Nanobody design against a Mediterraneibacter DUF4352 protein

The target is a DUF4352 domain-containing protein from Mediterraneibacter, possibly just one domain of it.

Target sequence: MEIYENSGIDTSKVNYDTKIIEVSVCLKNTTEEEKEVPITYLSLETTGVGTAISQELLMGNSEHYGSMVEKLEPGEEKVVTYPYEICSIWFHKKDWKNIEMRSFWMTFASYPDKIVLYL

The binder is a 123-residue nanobody (VHH).

Starting sequence: QVQLQESGGGLVQAGGSLRLSCTTSGLTSDNYSLSWFRQAPGEEREFVGAIFRSTGATDYADSVKGRFTISRDNAKNTFYLQMNSLKTEDTAVYYCAAILQHPFSFRGVEDYWGQGTQVTVSS

Predicted complex (target, then binder):
């Protein structure tokens, strides 16, 4: 598997569009112990495409978004909002034209488990 | 090969200050956060704060806001955790971690961890 930055491709010269998808999730600690949830494990996915949170948008807009790690006391429930960027180059042109009608879902993945949350 | 090494830990009296360093090598892009975590004996690892390498934007745990500051020196590939107004509950092993962001990749998370440095705050 290859990423643009590892391959040496300068993506600043590729003609593409981006959109921001904001996802609000309800986190609940159902255990008897304090827990931390590292947000980097929450991926936004659609058919054939998946991406991790935009750390840049998250940390640059902390008044609007949750933390890189959410701390939850036993039984605590909170709703947090997170930014994801999607890029036109990942989709066929007709799919990008209709992107606002496309189904997305969230996955929480740490090896070896995967949890899926439909949006 | 990515490597992270913490330094600067030690013994300090409550109310004092320490600065930790995390020197990085092998990271070929600016598209990552450098995060600090800590772990006290018998406790789970706790998030302290993070800085995004390219923008310098930061995030802090509530327990350290106003007392701790994360900064970077990109020329030296080094990140700092300045810890002021230290309390005995800040006693822990402190770890740095690089958490990569891959905006054009379908891969999940890639992270790298240092081996930790001990901070002890006496009363």
């Amino acid at each position: 598997m290859e990423i643009y930055e590892n391959s040496g491709i300068d993506t600043s010269k590729v003609n593409y569009d981006t959109k921001i998808i904001e996802v609000s999730v309800c986190l609940k600690n159902t255990t008897e112990e304090e827990k931390e949830v590292p947000i980097t494990y929450l991926s936004l996915e659609t058919t054939g495409v998946g991406t991790a949170i935009s750390q840049e948008l998250l940390m640059g807009n902390s008044e609007h978004y949750g933390s890189m790690v959410e701390k939850l006391e036993p039984g605590e429930e909170k709703v947090v909002t997170y930014p994801y960027e999607i890029c036109s180059i990942w989709f066929h042109k007709k799919d990008w034209k209709n992107i606002e009608m496309r189904s997305f879902w969230m996955t929480f993945a740490s090896y070896p488990d995967k949890i899926v949350l439909y949006l | 090969q990515v490597q992270l090494q913490e330094s600067g830990g030690g013994l300090v009296q409550a109310g004092g200050s320490l600065r930790l360093s995390c020197t990085t090598s092998g990271l070929t892009s600016d598209n990552y956060s450098l995060s600090w975590f800590r772990q006290a004996p018998g406790e789970e690892r706790e998030f302290v704060g993070a800085i995004f390498r390219s923008t310098g934007a930061t995030d802090y745990a509530d327990s350290v806001k106003g007392r701790f500051t994360i900064s970077r020196d990109n020329a030296k590939n080094t990140f700092y955790l300045q810890m002021n107004s230290l309390k005995t509950e800040d006693t822990a092993v402190y770890y740095c971690a690089a958490i990569l962001q891959h905006p054009f990749s379908f891969r999940g998370v890639e992270d790298y961890w240092g081996q930790g440095t001990q901070v002890t705050v006496s009363s």

The site spans the target's helical residues T40, Q55, E56, M59 and W90, strand residues V49 and V69, and loops carrying Y4, S67 and M68. Numbering runs sequentially along each chain, with no antibody scheme. All structures and changes in binding here are computed rather than measured. Each round mutates the incumbent, the best binder so far, and is compared with it.

In round 1, F52L+P103Y sharply lowers predicted binding. The binder's F52, in CDR2, lies against target Q55, E56 and M59, while its P103, in CDR3, only grazes target W90. The variant has no reliable pose. Losing the aromatic surface or the proline's rigidity could each be responsible.

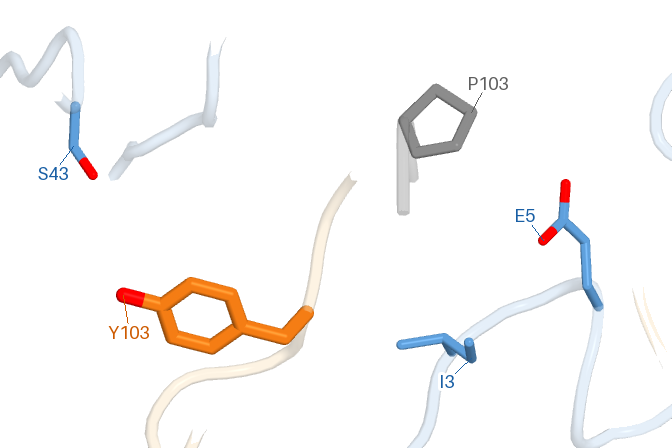
P103Y near target I3, E5 and S43, with the old side chain in gray, the new one in orange and target residues in blue. Each close-up shows one of several predicted models, with close polar atoms joined by dashes; the text follows the consensus of the predictions, so the two can differ.

With N31H+S33L in round 2, the binder is expected to bind far less strongly. Both sit in CDR1, where N31 has no lasting target contact and S33 hydrogen bonds to target Q55. Leucine has no hydroxyl to offer, a plausible cause, but the variant cannot be placed with confidence and the mutations are not separated.

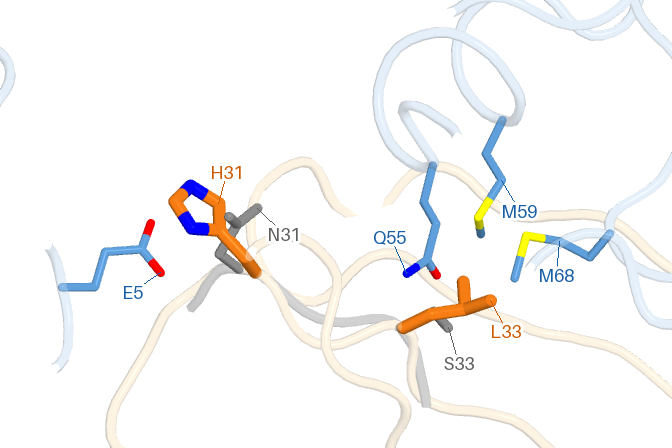
N31H+S33L with target E5, Q55, M59 and M68.

Round 3's I99V is likely a wash. The shorter CDR3 side chain keeps the backbone hydrogen bond to target Q55 and packs against T40 and Q55. Small gains elsewhere may be offset as the binder's Q101 loosens from target S54 and E56. The incumbent stays.

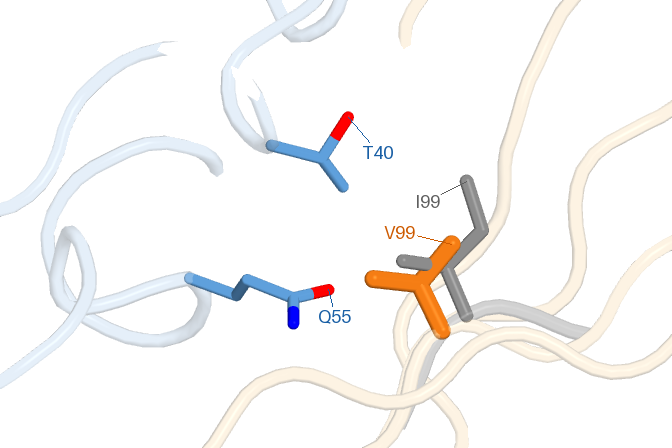
I99V with target T40 and Q55.

Introducing D59F in round 4 greatly decreases predicted affinity. This CDR2 aspartate hydrogen bonds to target S67 and the backbone of M68. A phenyl ring can do neither, which may explain why no dependable pose emerges.

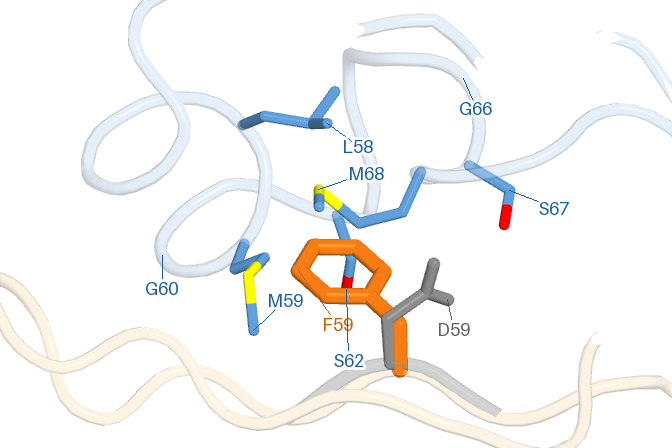
D59F near target M59, S67 and M68.

In round 5, S33T+F104Y lowers computed binding. Threonine keeps the hydrogen bond to target Q55 and adds a backbone bond there and contact with M68. In CDR3, F104 rests on target Y4, T11 and W90, whereas tyrosine retains only W90. The binder's D59 also stops packing against target S67. Neither mutation can be blamed alone.

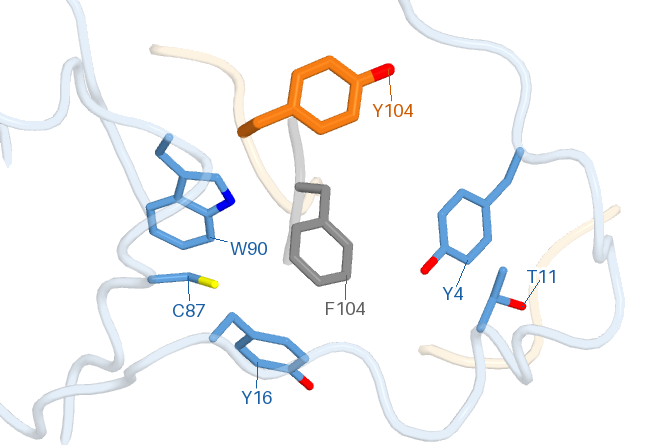
F104Y with target Y4, T11, Y16 and W90.

Given A50G in round 6, the binder is predicted to bind much more weakly. This CDR2 alanine merely brushes target M59, so its contacts do not explain why the variant lacks a trustworthy pose. Glycine may loosen the binder's own structure.

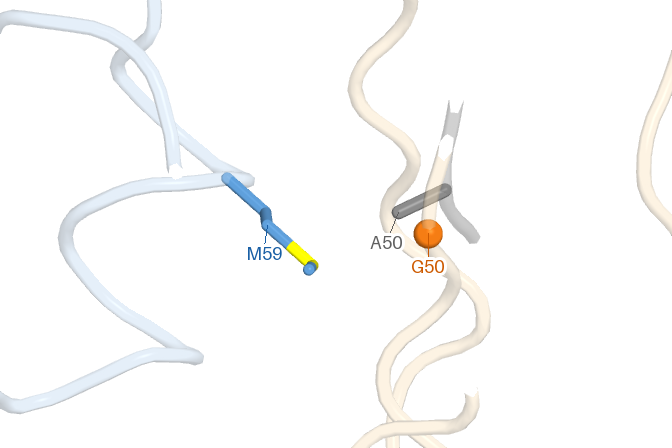
A50G beside target M59.

Round 7's F52Y+F106L is likely a major setback. It adds a hydroxyl to the ring facing target Q55, E56 and M59, and removes the CDR3 ring that lies on target V49. With no credible pose, either change could account for the drop.

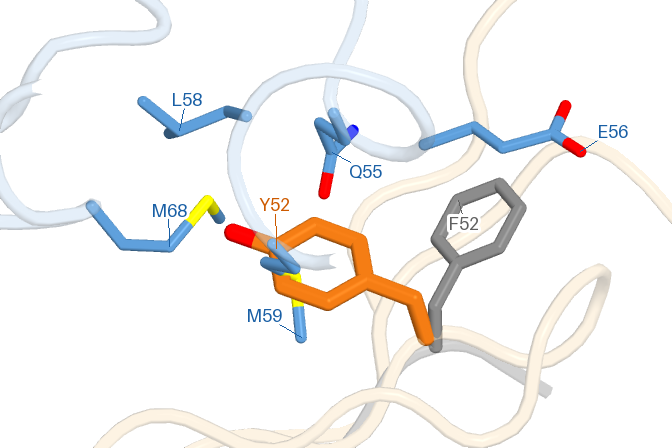
F52Y with target Q55, E56, M59 and M68.

Introducing F106H+D111E in round 8 increases predicted affinity. Histidine still covers target V49, and its backbone now hydrogen bonds to that of target G50. Also in CDR3, D111 scarcely reaches target Y41, while the longer glutamate packs against T40 and hydrogen bonds to it. These polar links seem to outweigh the binder's D59 letting go of target S67, though the credit belongs to the pair. This variant becomes the incumbent.

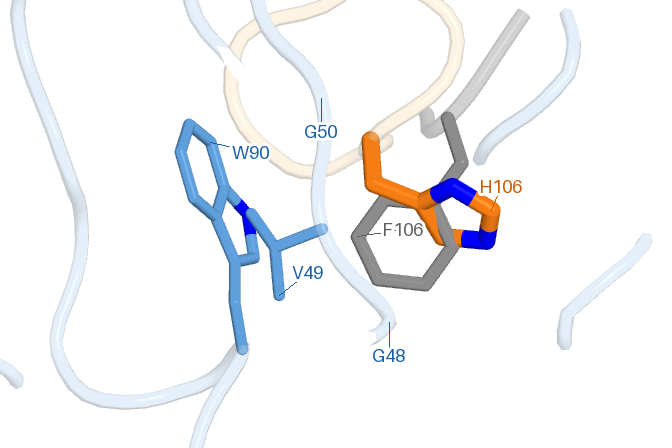
F106H with target G48, V49, G50 and W90.

In round 9, S33L alone steeply reduces predicted binding, leaving no reliable pose. The serine's hydrogen bond to target Q55 probably matters, and leucine may also be too large there. This mutation could be enough to explain round 2.

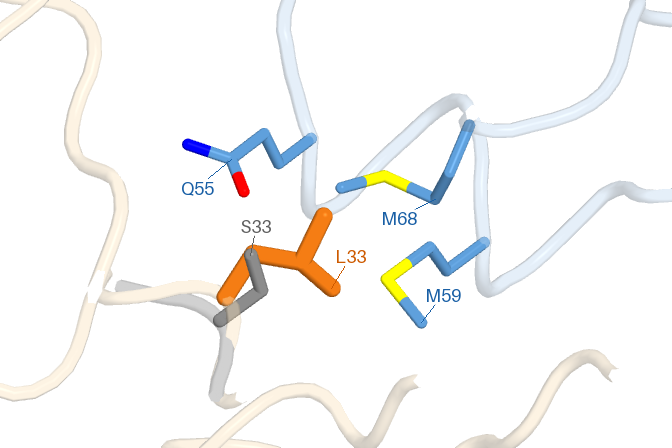
S33L near target Q55, M59 and M68.

With A50T+F52R in round 10, the binder is expected to bind far less strongly. In the incumbent, A50 fits against target M68 and F52 against Q55, E56 and M59. Threonine adds branching and arginine replaces a flat ring with a flexible charge. Despite the nearby acidic E56, no convincing pose results.

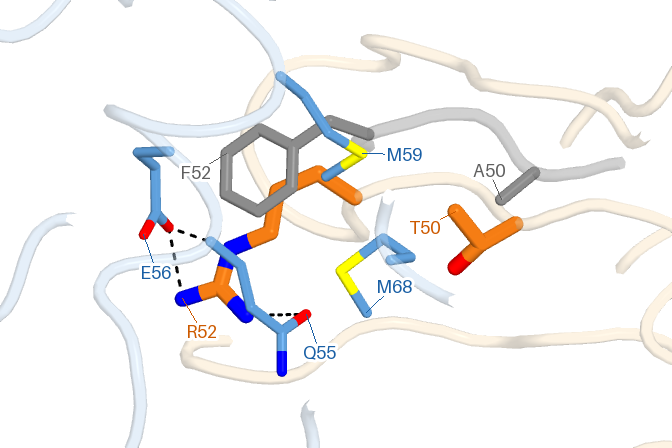
A50T+F52R with target Q55, E56, M59 and M68.

Round 11's D59W+I99Q is likely a setback. Tryptophan gives up the aspartate's bond to the target M68 backbone, spreads over I39, M68 and V69, and hydrogen bonds to T40. Glutamine leaves target Q55 for hydrogen bonds with S43 and the T40 backbone. The pose shifts, breaking the link from binder S33 to target Q55 and the salt bridge from binder E44 to target K35. The new contacts apparently do not compensate.

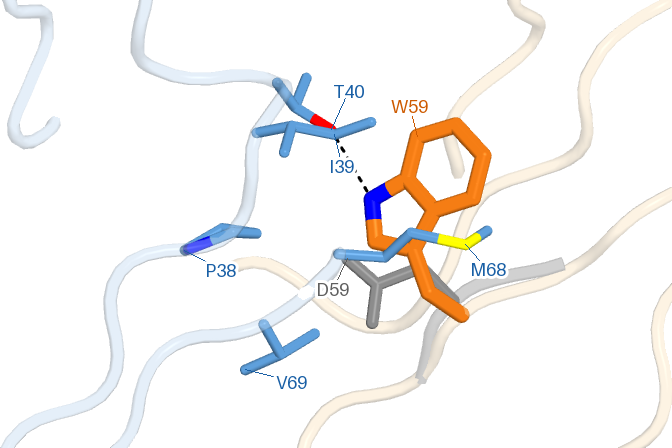
D59W with target I39, T40, M68 and V69.

Introducing T28G+G108L in round 12 leaves predicted affinity about unchanged. Position 28, in CDR1, stays clear of the target. In CDR3, glycine skims target G50, T51 and A52, and leucine just as lightly meets S43 and T51, so the extra bulk seems to find little to grip. Neither mutation is kept.

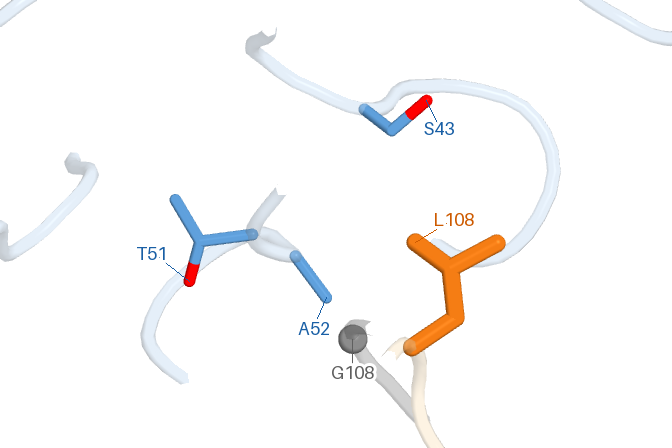
G108L near target S43, T51 and A52.

In round 13, I99L raises predicted binding. Leucine keeps the contacts with target T40 and Q55, including the backbone hydrogen bond, and also reaches I39. Branching farther from the backbone than isoleucine or valine, it probably fits this patch better. The binder's S33 gains a backbone bond to target Q55, although E111 loses its bond to target T40 and Q101 its links to target A52 and S54. The incumbent now carries F106H+D111E+I99L.

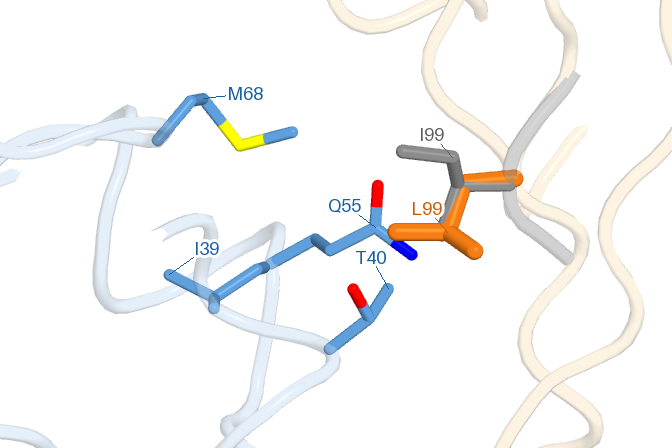
I99L with target I39, T40, Q55 and M68.

Given F52Y+P103N in round 14, the binder is predicted to bind much more weakly. Tyrosine meets the same target residues as phenylalanine, Q55, E56 and M59, and position 103 trades a faint touch on target W90 for one on G50. However, the pose moves, and the binder's L99 stops packing on target I39 and Q55 while S33 loses its backbone bond. The added hydroxyl or a more flexible CDR3 could be the cause.

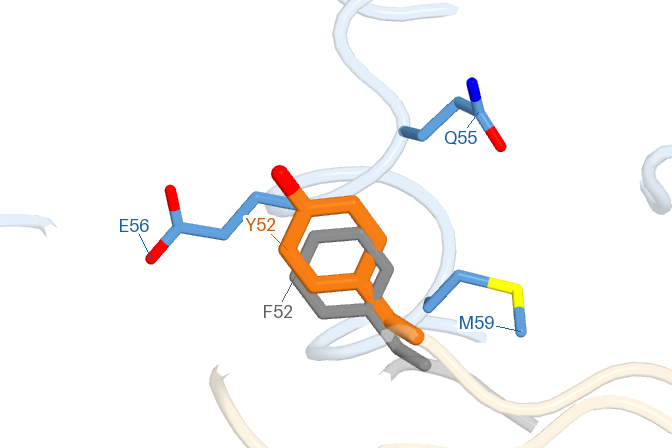
F52Y with target Q55, E56 and M59.

Round 15's S33V+A50L is likely a large setback. Valine removes the hydroxyl facing target Q55, and leucine adds bulk where alanine lightly meets target M59 and M68. No firm pose is found, consistent with crowding or a lost hydrogen bond.

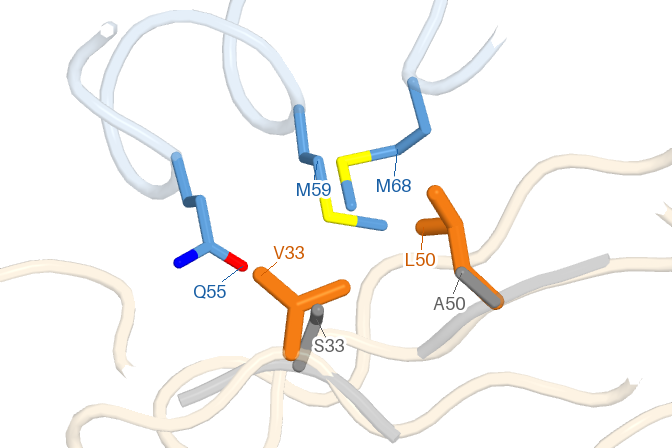
S33V+A50L near target Q55, M59 and M68.

Introducing Q101Y in round 16 greatly decreases predicted affinity. This CDR3 glutamine hydrogen bonds to the backbone of target I53 and Q55, while tyrosine only grazes T51, A52, Q55 and E85. The binder's E111 regains target T40, but that seems a poor substitute for the amide's bonds.

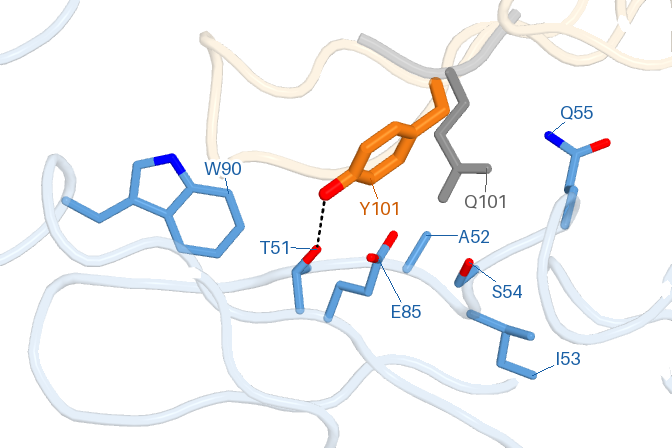
Q101Y with target T51, A52, I53, Q55 and E85.

In round 17, F104Y keeps predicted binding roughly steady and is not adopted. The ring leaves target I3 and Y4 for T18 and C87, stays on Y16 and now hydrogen bonds to it, and keeps its backbone bond to W90. This apparently even trade hints that S33T contributes to the drop in round 5, though the incumbents differ.

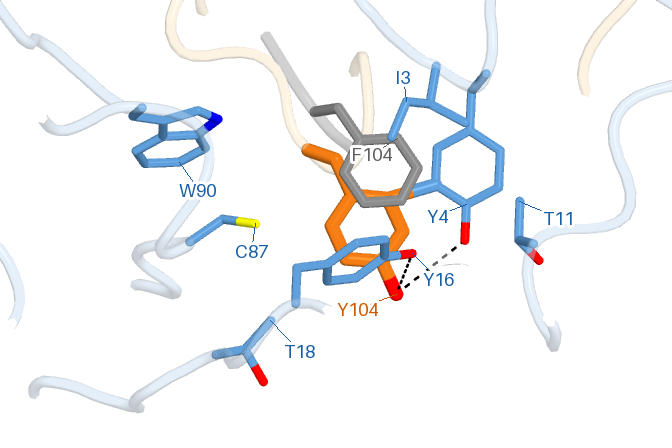
F104Y with target I3, Y4, Y16, T18, C87 and W90.

The best design overall is that of round 13, I99L+F106H+D111E. It has a confidently modelled interface and is predicted to bind far better than the start.

Final sequence: QVQLQESGGGLVQAGGSLRLSCTTSGLTSDNYSLSWFRQAPGEEREFVGAIFRSTGATDYADSVKGRFTISRDNAKNTFYLQMNSLKTEDTAVYYCAALLQHPFSHRGVEEYWGQGTQVTVSS

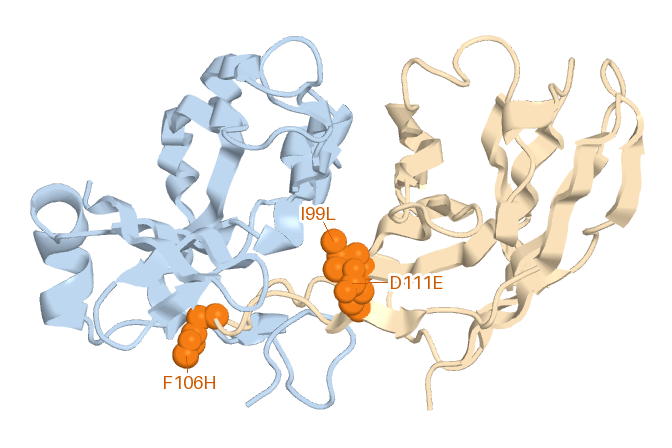
The final complex, with the target in pale blue, the binder in pale orange and the mutated side chains as orange spheres.

The predictions favor a binder built around target Q55 and its neighbors. On the binder, that means a small serine at 33 hydrogen bonding to Q55, glutamine at 101 engaging the I53 and Q55 backbone, and leucine at 99 against I39, T40 and Q55. CDR2 does best with alanine at 50, aspartate at 59 for the target M68 backbone, and phenylalanine at 52 over target E56 and M59, although 52 is never changed alone.

In CDR3, either phenylalanine or tyrosine suits 104, by target Y16 and W90. Histidine at 106, by target V49 and G50, is favored together with glutamate at 111. The binder's framework also contributes, untested by mutation: F37 and F47 cover target V69, and E46 forms a salt bridge with target K71. The predictions argue against hydrophobic replacements at 33, aromatic rings at 59 or 101, and either shrinking or enlarging 50.